Scientist: What surface of the target, a MaoC-like domain-containing protein from Chloroflexota, does this minibinder cover?

Colleague: An exposed strand edge, the helix beside it and nearby loops. A binder strand pairs with that edge, while two binder helices and a loop cover the adjoining surface. Every structure and binding effect here is computed rather than measured.

Scientist: The target sequence is: MTTDAFAGQRYFEDVALGDEFVENQQPTTEHVLEFLASGQGPSGGGPGGGRFSDASEAKRQGLERPIVPGTMSTAMITRIVTDWMGPLGRIVSLDVSFRRPVLHNDALRCLAVVTDAGDDALEAGGPAIVRLDLALENDRGERPVQGTAEVELPRRT

The starting binder is: MEKLDKKEIIKAVLEDYEYPKPPYPKKLLDYPEIPENGKKFLKELPELLSDSNVEPAEVEFILNGYKIKFKLEPGRLKIKAEEV

This is the structural model for those sequences.
């Protein structure tokens, strides 16, 4: 079950190449407006504030609905990693590509796949680092945001 | 809570943008240890990520024994932390 993937602390020895996990997210208009109001987003938050909150401006720019800021999308794609790794894990690198807009109220699946379990690097004397491929996938079959993360995990010994 | 833990530096950077999680964590911009170039970049980052024509930029600074590096290109953001 995907919910079991988020329990407790993840240790390096618990991770296998090809492990997959998923977290559903929906950035509602209310969530986006809260994000903008908190000062975490681009200028022009709130009513009448550009393509991030103004439906008329979004349509003028060819968008069906207002869009989610890139910083918010980064937080969303990062959340699956931090939930998965547990409190003792540490993200050592993050690489995020914004390929298409994420729209308000999009139903999203945040997907993660272990692409390198780190065994070779550890045997060569390096740190215990796992590599993940990440994506936000919408219900139109697109992946507007993609990325990779490297995570250092604790060892059981 | 006045200093960033070495183990949490990238997490702290990412938590500045975490939604919807009240109460909001301590913002990276509120830490006096962040150099002025880092604070300026972090304040501008939301606007820069919204600009499809942004000039590529690279910002780095040292914080609590880590070199934190940001690399920004149109439609792409990279963050790395390296012990120094």
């Amino acid at each position: 079950m995907t919910t079991d993937a988020f329990a407790g602390q993840r240790y390096f020895e618990d991770v296998a190449l090809g492990d997959e996990f998923v977290e559903n997210q929906q950035p509602t208009t209310e969530h986006v407006l809260e994000f903008l109001a908190s000062g975490q987003g681009p200028s022009g938050g709130g009513p009448g504030g550009g393509r991030f909150s103004d439906a008329s401006e979004a349509k003028r720019q060819g968008l069906e609905r207002p869009i989610v800021p890139g910083t918010m999308s980064t937080a969303m794609i990062t959340r699956i990693v931090t939930d998965w790794m547990g409190p003792l894990g540490r993200i050592v690198s993050l690489d995020v590509s914004f390929r298409r807009p994420v729209l308000h109220n999009d139903a999203l699946r945040c997907l993660a796949v272990v692409t390198d379990a780190g065994d070779d690097a550890l045997e060569a004397g390096g740190p215990a680092i796992v590599r993940l491929d990440l994506a936000l996938e919408n219900d139109r079959g697109e992946r507007p945001v993609q990325g990779t993360a490297e995570v250092e995990l604790p060892r059981r010994t | 809570m006045e200093k960033l833990d070495k183990k949490e530096i990238i997490k702290a950077v990412l938590e500045d943008y975490e939604y919807p999680k009240p109460p909001y964590p301590k913002k990276l911009l509120d830490y006096p240890e962040i150099p002025e170039n880092g604070k300026k970049f972090l304040k501008e980052l939301p606007e820069l990520l919204s600009d499809s024509n942004v000039e590529p930029a690279e910002v780095e600074f040292i914080l609590n024994g880590y070199k934190i590096k940001f690399k920004l290109e149109p439609g792409r953001l990279k963050i790395k932390a390296e012990e120094v």

Does Y19->R disrupt the binder's association with the target?

Colleague: No, predicted association is unaffected. Binder loop residue Y19 rests against the target's H31 and F35, whereas arginine only grazes target H31 and S38. That aromatic packing seems dispensable, and the starting binder remains the working design.

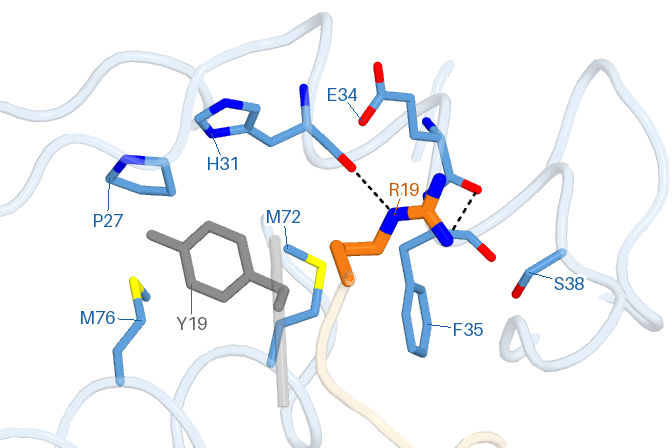
Y19->R near target H31, F35 and S38, with the old side chain gray, the new one orange and target residues blue. Throughout, dashed lines are the polar contacts of just the one model drawn; the text follows the consensus of the predictions, so the two can differ.

Scientist: Assume E47->D and L77->K are introduced together. Is binding predicted to drop?

Colleague: Yes, sharply, and no reliable pose emerges. E47, in the binder's second helix, lies against target P42 and hydrogen-bonds to S43, which a shorter aspartate may not reach. Binder L77 pairs its backbone with target V96, and lysine could put a charge in a sheltered spot. Either might be responsible, and neither is kept.

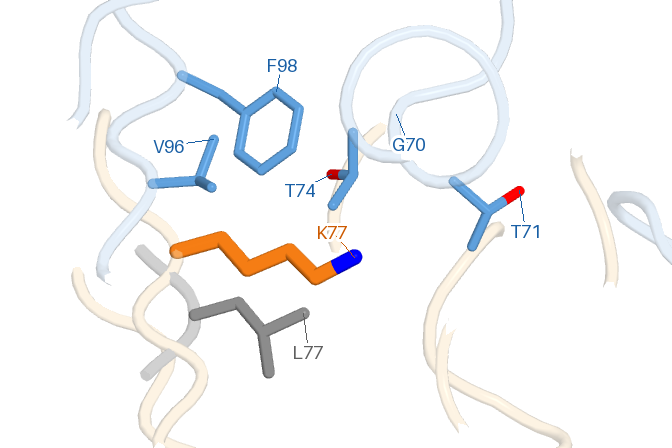
L77->K beside target T74, V96 and F98.

Scientist: My claim is that the Y19->D variant binds better than the working design. Agree or disagree?

Colleague: Disagree; it's predicted to be about equal. Aspartate gives up the packing on target H31 and F35, while the binder's P20 settles against F35, perhaps compensating. This position tolerates either charge, but Y19 stays.

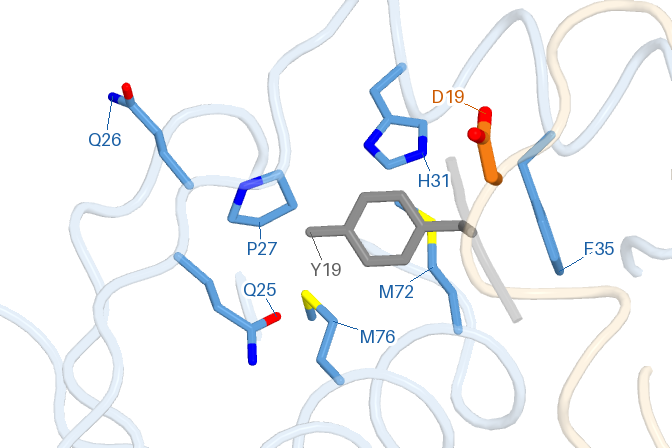
Y19->D near target H31 and F35.

Scientist: Do E15->K and Y24->Q disrupt association?

Colleague: No, the prediction is essentially unchanged. Neither binder position, 15 in the first helix or 24 in the loop after it, holds a lasting target contact before or after, which probably explains it. Neither mutation is adopted.

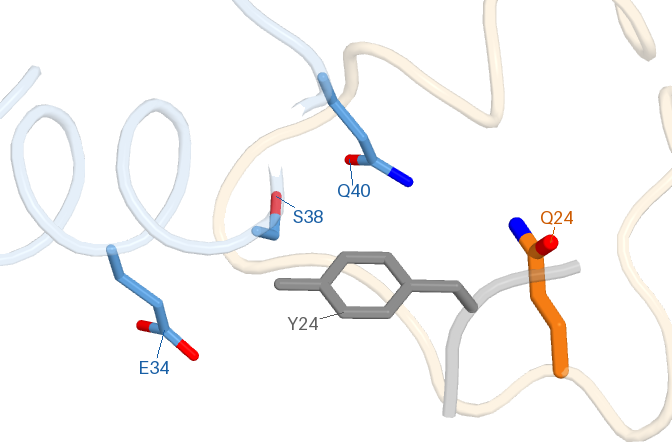
Y24->Q with target E34, S38 and Q40.

Scientist: Suppose we make Y17->W and L77->H. Is binding predicted to drop?

Colleague: Yes, steeply, with no dependable pose, so both are discarded. Y17, in the binder's first helix, leans on target T71, where tryptophan may be too bulky. Histidine puts a polar ring in the binder strand opposite target V96. Both polar replacements of L77 accompany large losses, though each has a partner mutation that could be to blame.

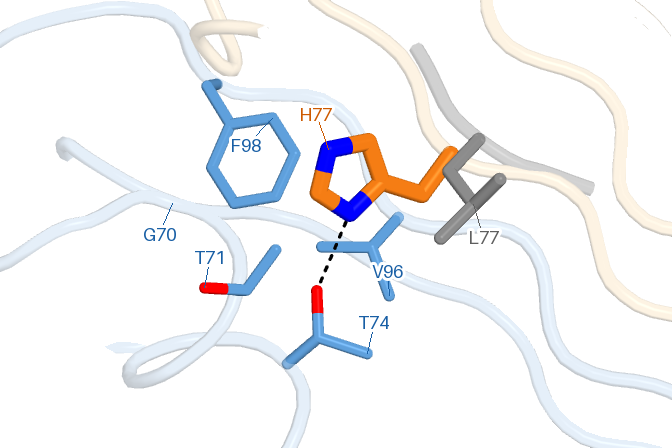
L77->H beside target T74, V96 and F98.

Scientist: I claim the L45->Q variant is a better binder than the working design. Do you agree?

Colleague: No, it's predicted to bind far worse. L45, in the binder's second helix, packs against target T71, which glutamine hardly reaches. The pose shifts, parting binder P46 from target P42 and binder L49 from target F98, and a new salt bridge from binder D51 to target R51 doesn't make up for it. The nonpolar leucine probably helps seat the whole helix, and it stays.

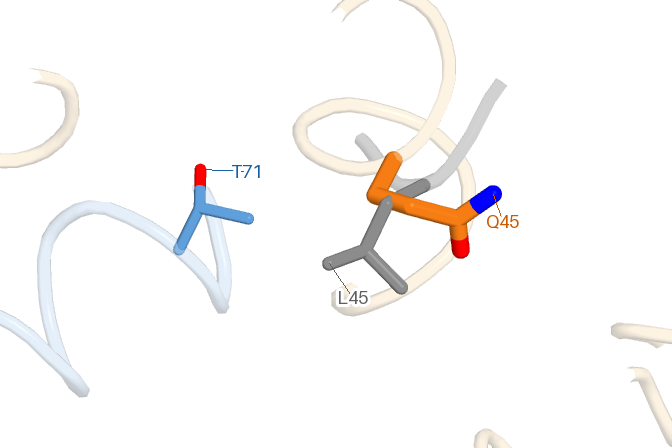
L45->Q next to target T71.

Scientist: Does combining P46->S with E47->K disrupt association?

Colleague: Yes, predicted association is severely disrupted, and no trustworthy pose remains. The binder's P46 nestles against target G41, P42 and T71, and serine offers less nonpolar surface. Lysine at binder position 47 cannot accept hydrogen bonds from target S43 as glutamate can. Their effects can't be separated, and both are rejected.

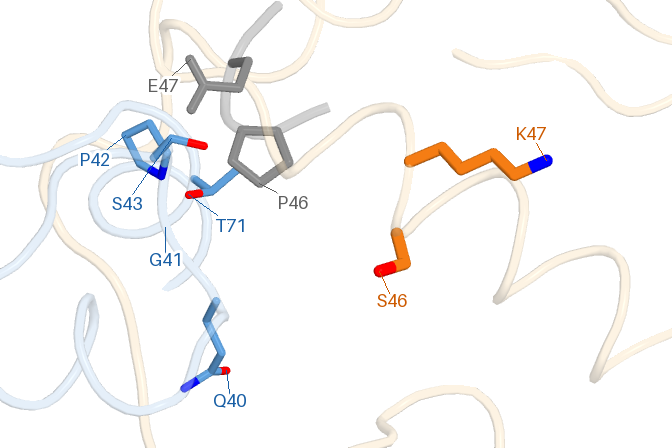
P46->S and E47->K, laid onto the earlier design's pose, by target G41, P42, S43 and T71.

Scientist: Assume E18->R is introduced. Does predicted binding drop?

Colleague: No, it stays level. Binder loop residue E18 merely brushes target A75. Arginine hydrogen-bonds to target T82 and forms a salt bridge with D83, but also approaches the target's positive R79. Attraction and repulsion may cancel, and E18 is retained.

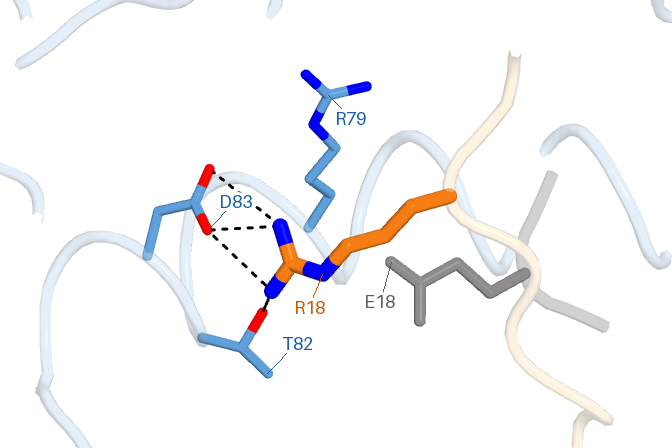
E18->R near target R79, T82 and D83, with the old binder laid onto the new pose.

Scientist: Here's a claim: the candidate with Y19->M and S50->D beats the working design. Agree or disagree?

Colleague: Agree, it's predicted to bind better, and it becomes the working design. Where tyrosine lay on target H31 and F35, flexible methionine reaches a largely nonpolar patch formed by target P27, H31, M72 and M76. Binder P20 now meets target E34 and F35, though binder K21 comes near the like-charged target R79.

In the binder's second helix, D50 preserves the serine's backbone hydrogen bond to target R51 and its packing on F52. It adds contact with target P69 and a hydrogen bond to the backbone of G70. Both mutations plausibly help, but neither can be credited alone.

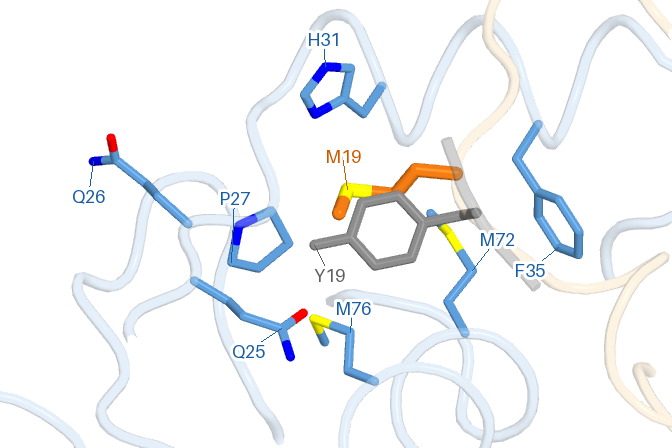
Y19->M among target P27, H31, F35, M72 and M76.

Scientist: Do L49->I and L77->F disrupt association?

Colleague: No, predicted association holds steady. Isoleucine in the binder's second helix covers target G70, T71 and F98, just as leucine does. Binder F77 maintains the backbone pairing with target V96 and adds packing on T74, while binder K11 and L14 lose touch with target T82 and T74, respectively. Position 77 evidently has room for a ring, so polarity looks a likelier problem than size for lysine and histidine. The working design stands.

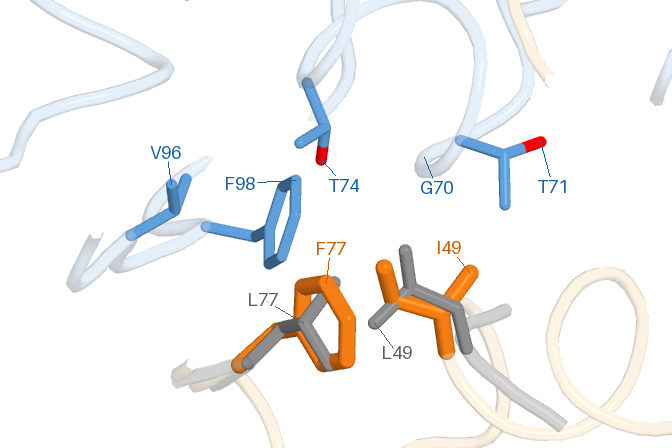
L49->I and L77->F against target G70, T71, T74, V96 and F98.

Scientist: Say Y17->R and M19->F go in. Is binding predicted to drop?

Colleague: No, it's predicted to stay level. Arginine abandons binder Y17's packing on target F35 and T71, and phenylalanine leaves methionine's patch, only skimming target R79. The pose moves, and binder P20 comes away from target E34 and F35. These losses don't explain the level outcome, but they suggest M19 isn't essential. Neither mutation is carried forward.

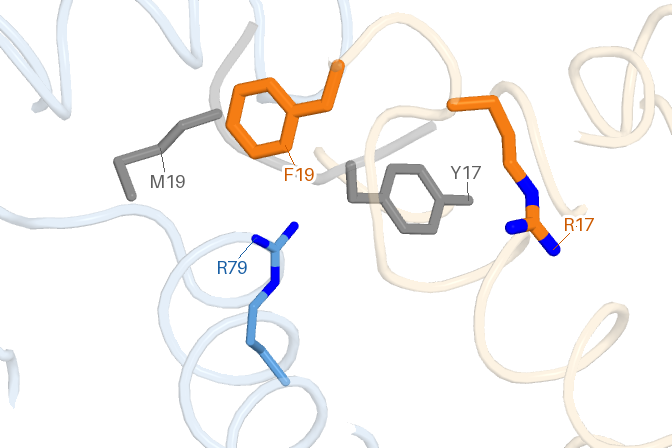
M19->F and Y17->R with target R79, the old binder laid onto the new pose.

Scientist: I propose that K21->H with L49->T makes a better binder than the working design. Agreed?

Colleague: Disagree; it's predicted to bind much worse, and both are dropped. Histidine takes the binder's loop charge away from target R79 and makes no lasting contact. Threonine trades binder L49's packing on target G70, T71 and F98 for a hydrogen bond to target R51. Binder M19, P46 and E47 also lose contacts with target P27, G41 and the S43 backbone, respectively. I suspect the small, polar threonine, though this candidate doesn't isolate it.

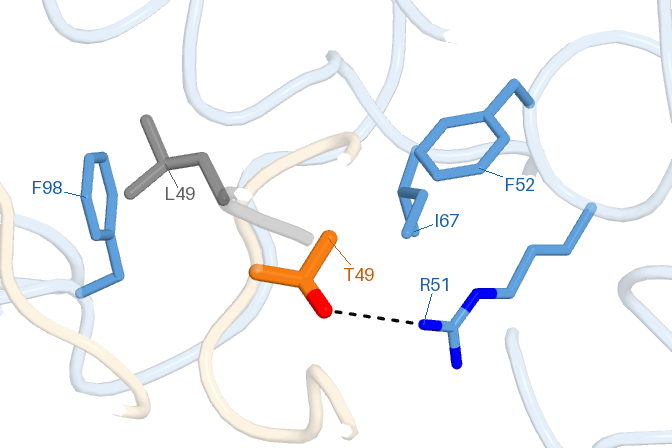
L49->T near target R51, F52 and F98, with the old binder laid onto the new pose.

Scientist: Do Y17->H and K27->L disrupt association?

Colleague: No, association is expected to be unaffected. Histidine loses binder Y17's hold on target F35 and T71. In the binder's loop, leucine gives up K27's hydrogen bond to the target's S38 backbone and just grazes Q40. Binder L14, P20 and L45 shed contacts too, so L45 may matter for more than touching target T71. Y17 and K27 look replaceable, but the working design keeps them.

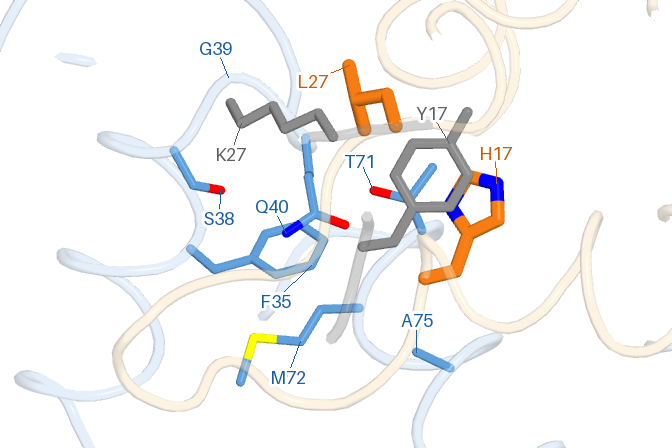
Y17->H and K27->L near target F35, S38, Q40 and T71.

Scientist: Assume L49->I is introduced alone. Is binding predicted to drop?

Colleague: No, it stays level in the prediction. Isoleucine again covers target G70, T71 and F98, although binder M19 slips off target P27. Nonpolar bulk seems to count for more here than branching, and L49 remains.

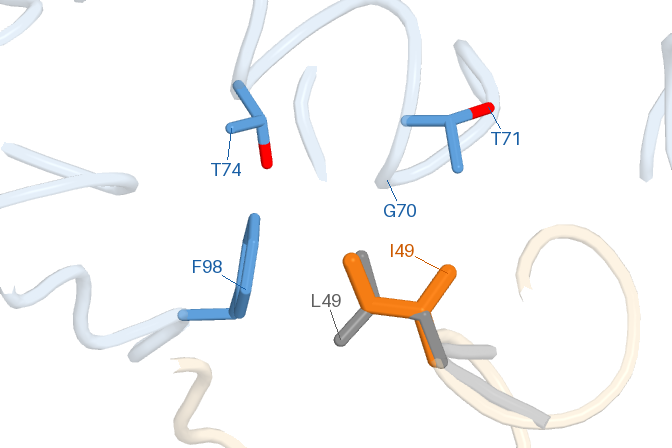
L49->I against target G70, T71 and F98.

Scientist: My claim is that the E8->N variant binds better than the working design. Agree or disagree?

Colleague: Agree, predicted binding improves, and the mutation is kept. E8, in the loop before the binder's first helix, scarcely touches target P87. Asparagine lies against target R90 and hydrogen-bonds to the backbone of I91. Its short, neutral amide probably suits that exposed strand backbone. Farther off, binder Y24 gains packing and a hydrogen bond with target E30, and binder L28 meets target Q40, which may contribute too.

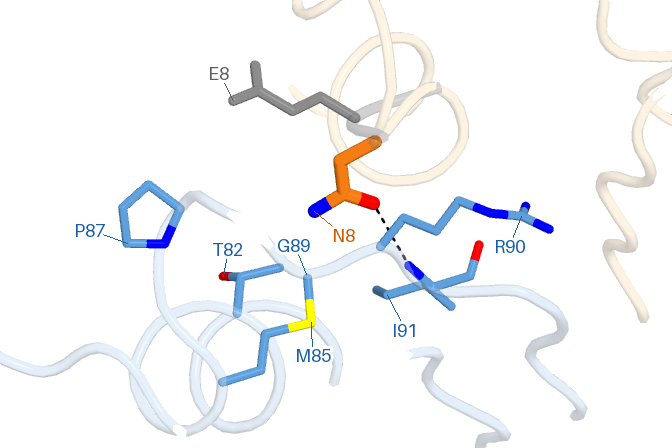
E8->N near target P87, R90 and I91.

Scientist: Which design comes out best overall?

Colleague: The one carrying E8->N, Y19->M and S50->D. It has a confidently modelled interface and is predicted to bind far better than the start.

Its sequence is: MEKLDKKNIIKAVLEDYEMPKPPYPKKLLDYPEIPENGKKFLKELPELLDDSNVEPAEVEFILNGYKIKFKLEPGRLKIKAEEV

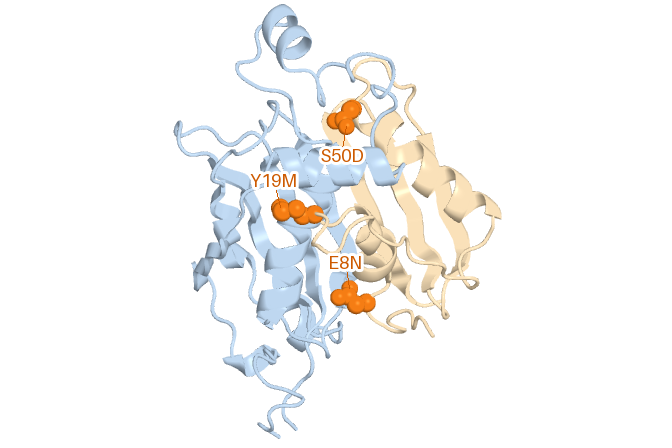
The final complex, with the target pale blue, the binder pale orange and side chains that differ from the start as orange spheres.

Scientist: So what does this target want from a binder?

Colleague: The predictions favor a strand whose G75, L77, I79 and A81 pair with the backbone of target F98, V96, L94 and V92, with a nonpolar side chain at binder position 77. They also favor a second helix presenting leucine at 45 and leucine or isoleucine at 49 to the surface around target T71 and F98. Binder P46 and E47 are best left against the target's G41 to S43 loop, though the evidence comes only from paired mutations.

The predicted gains come from asparagine at binder position 8, bonding to the target's backbone, and from methionine at 19 together with aspartate at 50. Binder positions 17, 18, 19 and 27 tolerate considerable change. What the predictions argue against is polar side chains at binder position 45 and probably at 49 and 77, where even a new polar contact doesn't appear to replace lost nonpolar packing.